Variants of a nanobody against a sea urchin glycolipid transfer protein domain

The target was a glycolipid transfer protein domain-containing protein from Euechinoidea, possibly a single domain of it: MDVTVVRNNFTAAKSAAGDVDFEPFLKGYDEIARLYDSMGQVFHFASKDMRSRIKTVNNLTKEDGSVYTAVVKALDHEKAQGIKKKTKGGVTAASKILLEMHWDVAFFILIMKRMGEAQDDTKMSQVARKAYDDSLAPHNALPIRTAARLACKTLPIRKDFVEKYLKQNTAEAVALLPATIGALKAIHSIMEAAFIKNDLMKEAEAEAARNKAEDATQPGV

The starting binder was a 123-residue nanobody (VHH): EVQLVESGGGVVQPGRSLRLSCAASGFTISSYIMHWVRQAPGKGLEWIGNIFPGGLTDYNPSLKSLVTISRDDSTNTLYLQMNSLRAEDTAIYYCARGDLIGSNRLEEYFDSWGKGTLVTVSS

Predicted complex (target, then binder):
């Protein structure tokens, strides 16, 4: 994974109009999916899930390229049209897919922050598991939570993780993280405001509470 | 046409073991993530576990010690071995196909389902 590609595309995704443009957003999101591709078979479910979301967003753009070009524009359109689950063309609604990507962005912020604060001998298995549990886990059903938590156990110490999976060395990667996190936070803030404005959080929050309660009754991993 | 047909259900005594089968047709089972799911009377769906194309298995942590998922690629058949059965294991058992693509709702992960097989654990 090239951290510069992630930083540049998430920086470019914030439009002058205060929206989040799909094209650069999806390019940054796809570069993170390439990380999962390189990390072995136990992570292929994650890259496949991310790629399916990219495909769905591209299909929305093909259906109506006048509105499916940016996050706020797409969500406002779907609210005005009463679109909830699927478009008239049978494509999964942007309000559903973009919310899933929104939770991924929150996780990316947290894992990048904690990786930058870690030491070279810190086990990334602990960093990734804690970041996952603190952000993304409630938004995934049990099959994904189980696969993700087991996959985290395969991660090496930070030094080896950076050397094996990032294009940058440790010094370069750590130096890039503040601007990369800043760009992701700007995107997250715009998306969060758009979901709140369009009243899109209630059902997902209810499901997250159920998933969190389920975990409280599960044996630890 | 994608079809999944479960079999091997029935009445079984507590503490016994049971193996369920799922015959798949219309696709190659080893190319997909395959799951076992159950629904007890008056309860929601419960995910039991899955098997990945490469043969890696994951299990619901509360069931992990009681179940084993396996696959026979030559017969295109999925299996669920259940051990030390309890009254609370009484349910309709489904095999399902799905690539862990979807929302935080379990039922949305599956693009194909069988009709299920009833297992009754009764003394």
């Amino acid at each position: 994974m090239d951290v510069t590609v992630v930083r540049n595309n998430f920086t470019a995704a914030k439009s002058a109009a205060g929206d989040v443009d799909f094209e650069p957003f999806l390019k940054g999101y796809d570069e993170i999916a390439r990380l999962y591709d390189s990390m072995g078979q136990v992570f292929h479910f994650a890259s496949k899930d991310m790629r399916s979301r990219i495909k769905t967003v591209n299909n929305l753009t093909k259906e109506d390229g006048s509105v499916y070009t940016a996050v706020v524009k797409a969500l406002d359109h779907e609210k005005a049209q009463g679109i909830k689950k699927k478009t008239k063309g049978g494509v999964t609604a942007a309000s559903k897919i973009l919310l899933e990507m929104h939770w991924d962005v929150a996780f990316f912020i947290l894992i990048m922050k904690r990786m930058g604060e870690a030491q070279d001998d810190t086990k990334m298995s602990q960093v990734a598991r804690k970041a996952y549990d603190d952000s993304l886990a409630p938004h995934n059903a049990l099959p994904i939570r189980t696969a993700a938590r087991l996959a985290c156990k395969t991660l090496p110490i930070r030094k080896d993780f950076v050397e094996k999976y990032l294009k940058q060395n440790t010094a370069e990667a750590v130096a890039l993280l503040p601007a990369t996190i800043g760009a992701l936070k700007a995107i997250h803030s715009i998306m969060e405001a758009a979901f709140i404005k369009n009243d899109l959080m209630k059902e997902a929050e209810a499901e997250a509470a159920r998933n969190k309660a389920e975990d409280a009754t599960q044996p630890g991993v | 046409e994608v079809q999944l047909v479960e079999s091997g259900g029935g009445v079984v005594q507590p503490g016994r073991s049971l193996r369920l089968s799922c015959a798949a047709s219309g696709f190659t089972i080893s190319s997909y993530i395959m799951h076992w799911v159950r629904q007890a009377p008056g309860k929601g769906l419960e995910w039991i576990g899955n098997i990945f194309p490469g043969g890696l298995t994951d299990y619901n942590p509360s069931l992990k010690s009681l179940v084993t998922i396996s696959r026979d690629d030559s017969t295109n058949t999925l299996y669920l071995q259940m051990n030390s059965l309890r009254a609370e294991d009484t349910a309709i058992y489904y095999c399902a196909r799905g690539d862990l693509i979807g929302s935080n709702r379990l039922e949305e992960y599956f693009d194909s389902w069988g009709k299920g097989t009833l297992v009754t654990v009764s003394s």

The site was largely helical. Target L142, P143, I144, T146 and L150 formed a mostly nonpolar surface beside V42 and F45, bordered by polar target residues including D49, K96, H139, E203 and E207. The nanobody met it with CDR2, CDR3 and part of its framework. Numbering is sequential along each chain, with no antibody scheme, and residues belong to the binder unless assigned to the target. All structures and outcomes here were computed by a prediction model rather than measured, and real binding may differ.

Step 1 introduced F52W/N104S. F52 in CDR2 had only grazed target F45 and A147, while N104 in CDR3 lay against target H139, N140 and E207. In this variant, predicted recognition of the target improved over the start, and it became the working design. W52 packed against target V42 and F45, and S104 hydrogen-bonded to target E207 and, backbone to backbone, to H139. S103 and N60 also gained hydrogen bonds, to target A141 and Q218 respectively. The larger ring may have covered more nonpolar surface while the small serine let CDR3 settle closer, but their contributions were not separated.

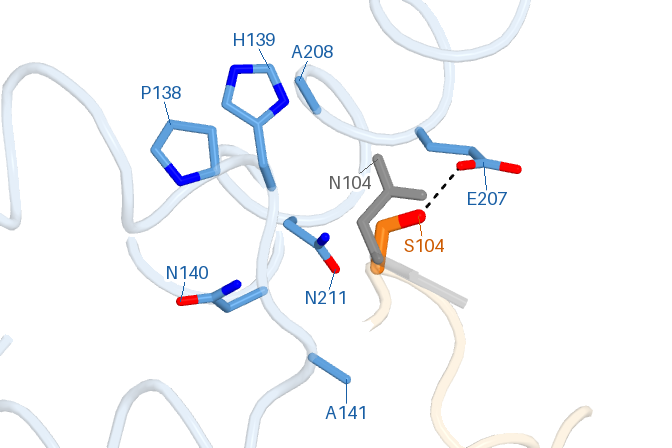
N104S near target H139, N140, E207 and N211, with the old side chain gray, the new one orange and target residues blue. Here and below, any dashes link polar atoms that lie close in one sampled model; some don't hold up in repeat predictions, and the text doesn't count them.

Step 2 made D58I in CDR2, where the aspartate had rested on target T146. Versus the working design, this variant was predicted to be the stronger binder, and the mutation was kept. I58 contacted target T146, A147 and L150, and S62 gained hydrogen bonds to target Q218, although D99 lost its salt bridge to target K48. A hydrocarbon side chain probably suited this nonpolar helix face better than a carboxylate, which is costly to remove from water.

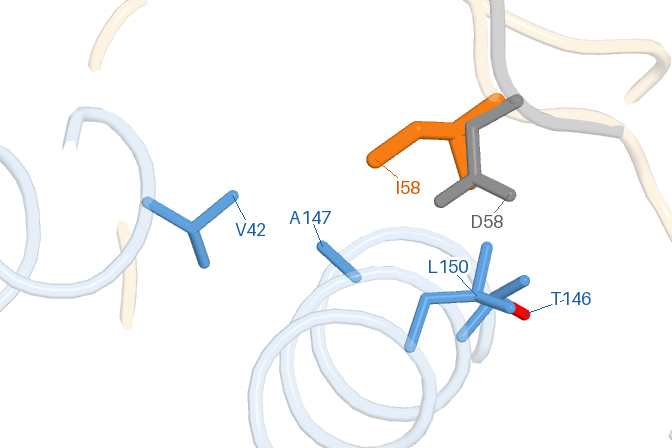
D58I beside target T146, A147 and L150.

Step 3 combined P53N/I58W in CDR2. P53 had touched target F45, and I58 target T146, A147 and L150. Incorporating the pair was predicted to reduce affinity sharply, and it was dropped. N53 held no steady contact, W58 missed target A147, and W52 lost target Q41 and V42. The bulky tryptophan may have displaced CDR2, or asparagine may have altered the loop's shape; either mutation could have been responsible.

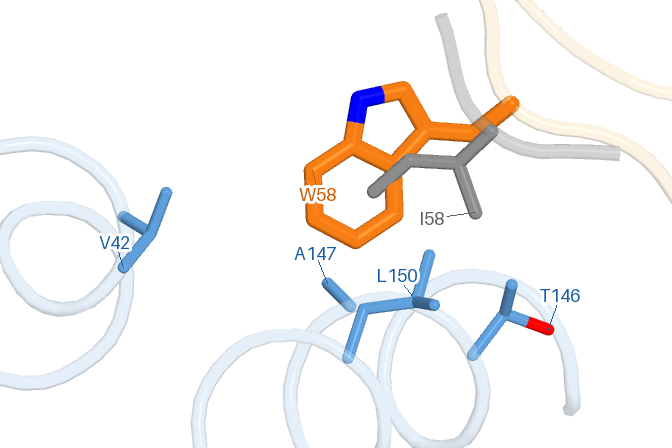
I58W beside target V42, T146, A147 and L150.

Step 4 made Y109L in CDR3, where the tyrosine had covered target P143 and I144. Modelled recognition improved in this variant, and L109 joined the working design. Leucine retained both contacts, while L100 regained packing on the same pair and the G102 backbone hydrogen-bonded to target D49. The smaller nonpolar side chain plausibly left room for the rest of CDR3 to fit.

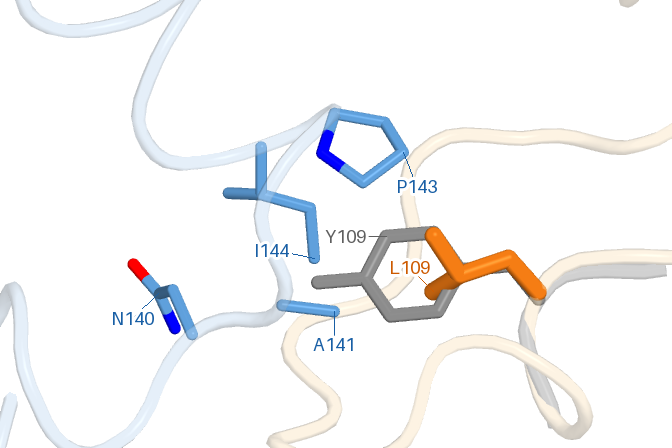
Y109L beside target P143 and I144.

Step 5 tested S103V in CDR3, where serine shared a backbone hydrogen bond with target A141. Versus the working design, the variant was expected to bind equally well, and serine stayed. Valine made the same bond, consistent with a contact that depended little on the side chain.

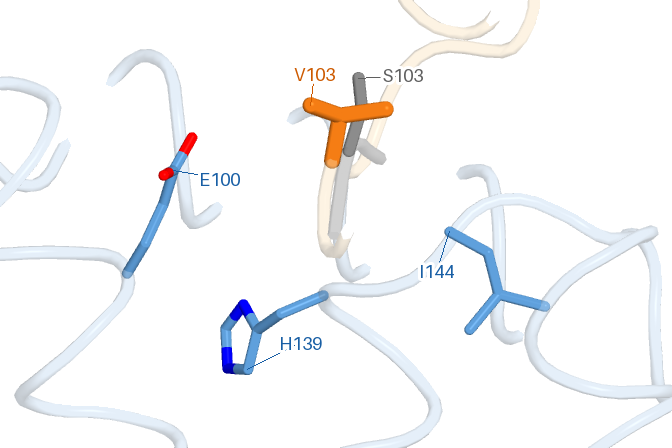
S103V near target E100, H139 and I144.

Step 6 made W52M, replacing a ring that lay across target Q41, V42 and F45. Incorporating it left predicted affinity about the same, and W52 was retained. Methionine reached target Q41 and F45 but not V42, and the backbone bond from P53 to target Q41 disappeared. A long, flexible nonpolar side chain apparently covered enough of this patch.

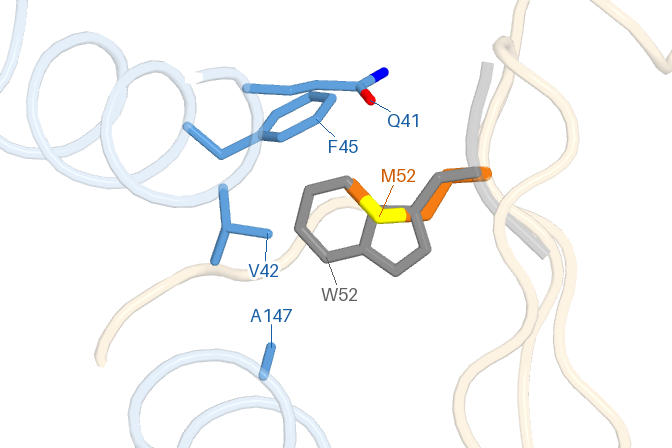
W52M beside target Q41, V42 and F45.

Step 7 paired N50G/S104N. N50 in CDR2 had only brushed target P143, whereas S104 hydrogen-bonded to target H139, E207 and N211. Predicted recognition was far poorer than in the working design, and neither mutation was kept. G50 had no steady contact, and N104 exchanged all three bonds for a backbone bond to target A141. Losing that network was a likely cause, in keeping with step 1, although glycine might also have loosened CDR2, where W52 lost target V42.

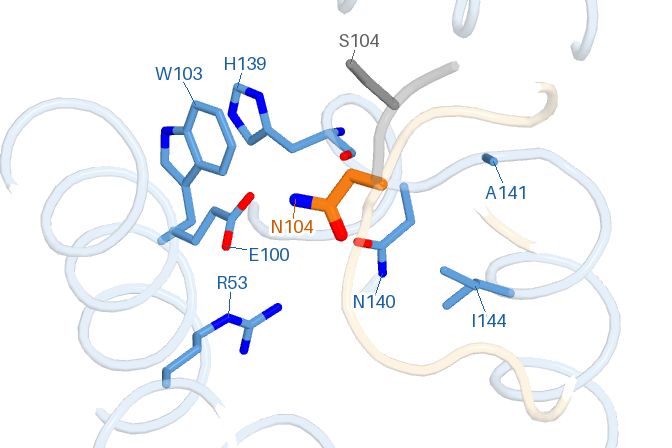
S104N near target H139, N140, A141 and I144.

Step 8 introduced I101M in CDR3, where isoleucine leaned on target D49. The variant was modelled as about as good a binder as the working design and was set aside. Methionine only skimmed target D49 and I144, suggesting that close packing here contributed little.

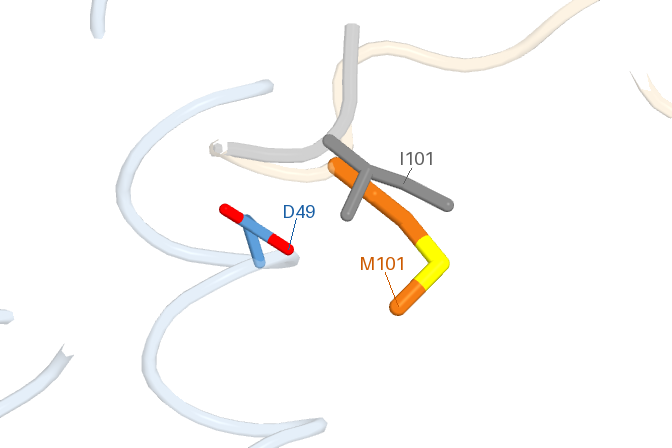
I101M beside target D49.

Step 9 combined H35Y/G54R. H35 in CDR1 had scarcely reached target P143, and G54 in CDR2 had no stable partner. Incorporating both had little effect on computed affinity, and neither was adopted. Y35 packed against target P143, and R54 lay against target Q41 and bonded to it through the backbone. These gains may have been offset as I58 lost target L150 and the P53 and S62 backbones lost their bonds to the target.

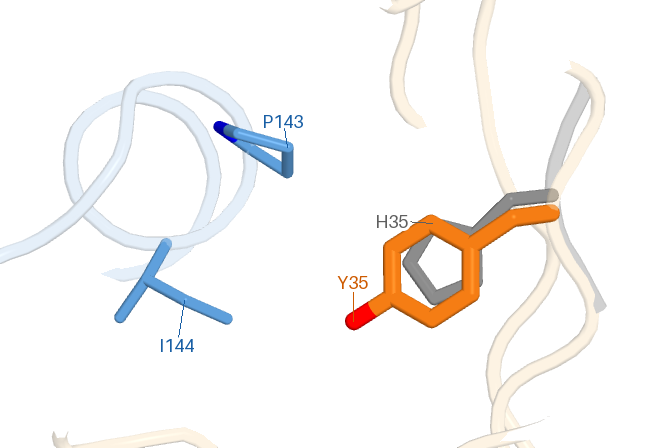
H35Y beside target P143 and I144.

Step 10 made I58L/I101Y. I58 had spanned target T146, A147 and L150, and I101 had touched target D49. Predicted recognition roughly equalled that of the working design, which was kept. L58 gave up target L150, but L56 picked it up, perhaps compensating. Y101 reached target K48, D49 and S52, yet the variant showed no net benefit.

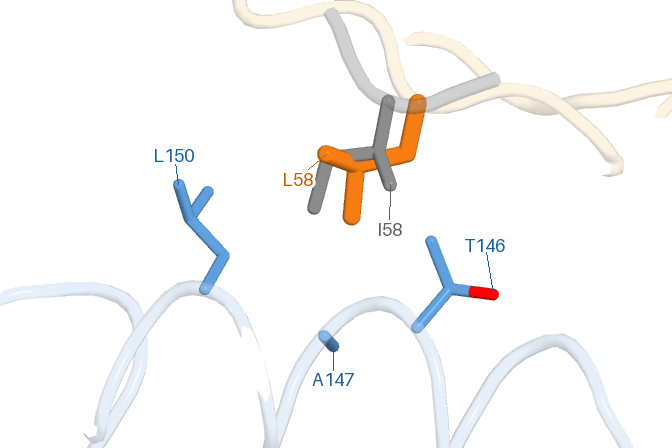
I58L beside target T146, A147 and L150.

Step 11 tested P53A, at a proline whose backbone bonded to target Q41. Versus the working design, the variant was predicted to bind comparably, and proline stayed. Alanine made no lasting contact, while L100 gained target F45. Proline thus seemed dispensable, and its removal alone was unlikely to explain step 3.

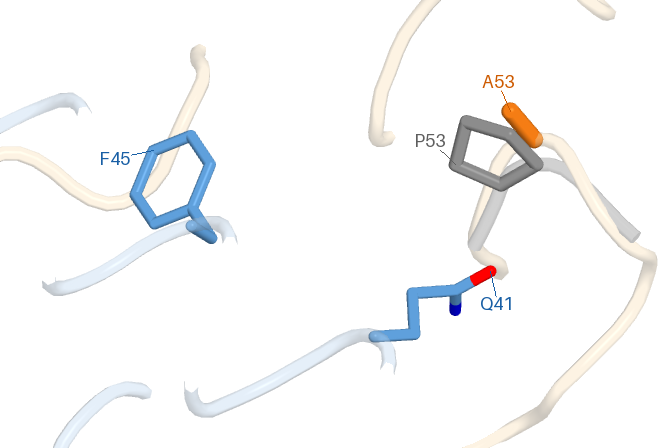
P53A near target Q41 and F45.

Step 12 made Y59Q in CDR2, where tyrosine had marginal contact with target T146. Incorporating it was not expected to alter affinity appreciably, and it was not carried forward. Glutamine was just as peripheral, which probably explained the tolerance.

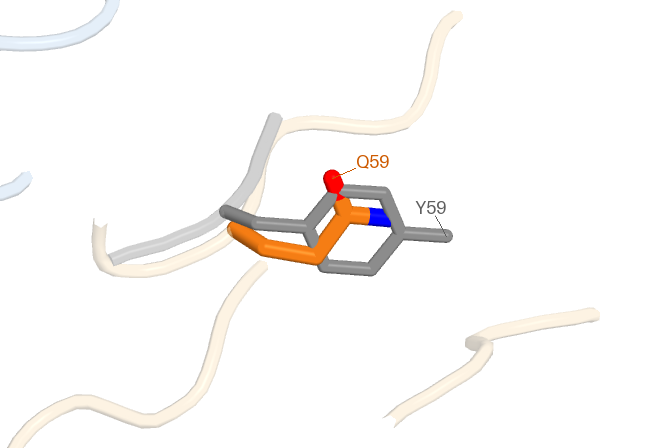
Y59Q, with no target residue close enough to be drawn.

Step 13 introduced R105K in CDR3, where arginine formed salt bridges with target E203 and E207. Modelled recognition was level with that of the working design, and arginine remained. Lysine preserved both bridges, as suited another long, positively charged side chain.

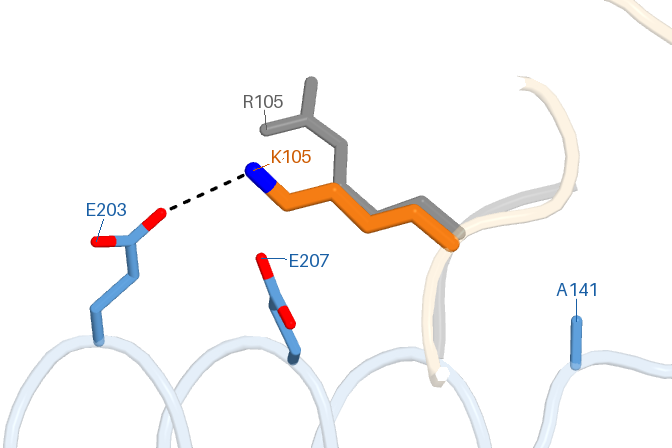
R105K near target A141, E203 and E207.

Step 14 made R105N at the same salt-bridging arginine. The variant was predicted to bind about as well as the working design, which was left unchanged. Asparagine lost both bridges and only grazed target A141 and E207. The charge pairs therefore seemed to add little, perhaps because water competed for them.

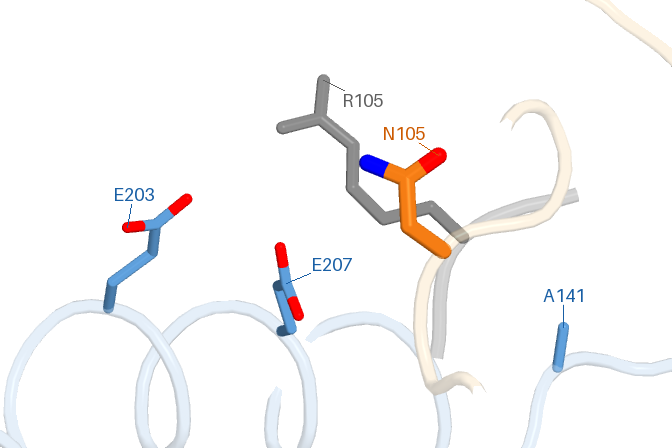
R105N near target A141, E203 and E207.

Step 15 tested R105Q, again replacing the partner of target E203 and E207. Incorporating it left computed affinity essentially unaltered, and it was not kept. Glutamine lay against target E207 and hydrogen-bonded to it, further suggesting that a neutral polar residue sufficed.

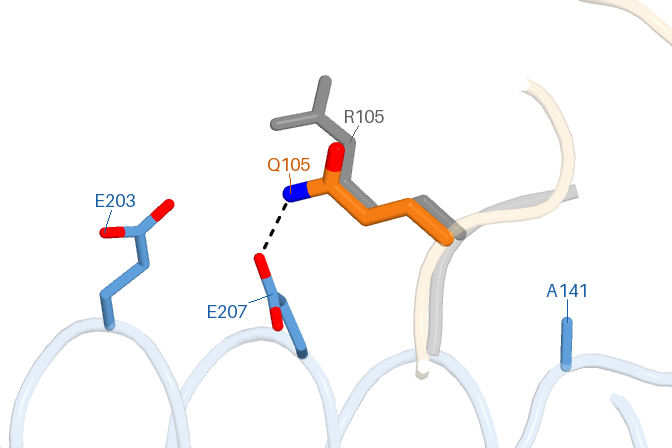
R105Q near target A141, E203 and E207.

Step 16 made S103T at the serine whose backbone paired with that of target A141. Predicted recognition about matched that of the working design, and serine was retained. Threonine kept the bond, as valine had, again pointing to a main-chain role.

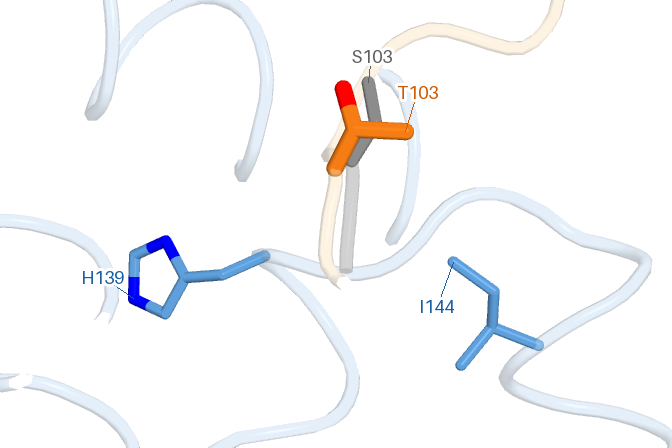
S103T near target H139 and I144.

The best design overall carried F52W/D58I/N104S/Y109L and ranked far above the start, with a confidently predicted interface: EVQLVESGGGVVQPGRSLRLSCAASGFTISSYIMHWVRQAPGKGLEWIGNIWPGGLTIYNPSLKSLVTISRDDSTNTLYLQMNSLRAEDTAIYYCARGDLIGSSRLEELFDSWGKGTLVTVSS

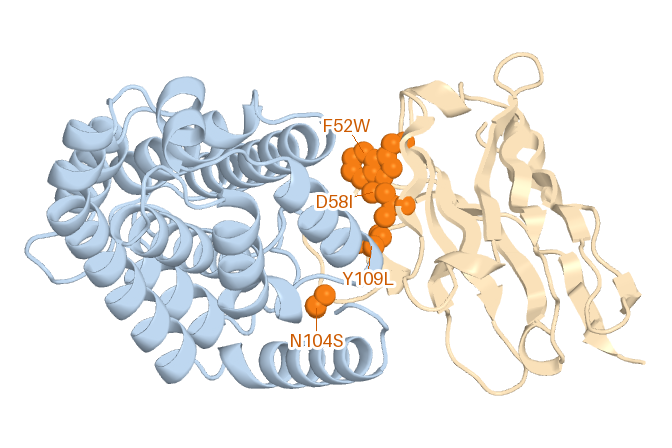
The final complex, with the target pale blue, the binder pale orange and side chains that differ from the start as orange spheres.

Overall, the predictions favored nonpolar side chains on three parts of the target. Position 52 covered the patch around target F45 with tryptophan or methionine. Position 58 met target T146, A147 and L150 better with isoleucine than aspartate, and leucine was tolerated in a double mutant. At 109, leucine was preferred to tyrosine against target P143 and I144, a surface shared with W47, L100 and L106. At the polar edge, the favored designs had a small serine at 104 bonding to target H139, E207 and N211, and a backbone bond from 103 to target A141.

The substitutions tried at 59, 101, 103 and 105 made little predicted difference, and a positive charge at 105 was unnecessary. The predictions argued against an acidic residue at 58, and most strongly against P53N/I58W and N50G/S104N. Great bulk at 58 and loss of the serine at 104 therefore warranted caution, although neither was tested alone.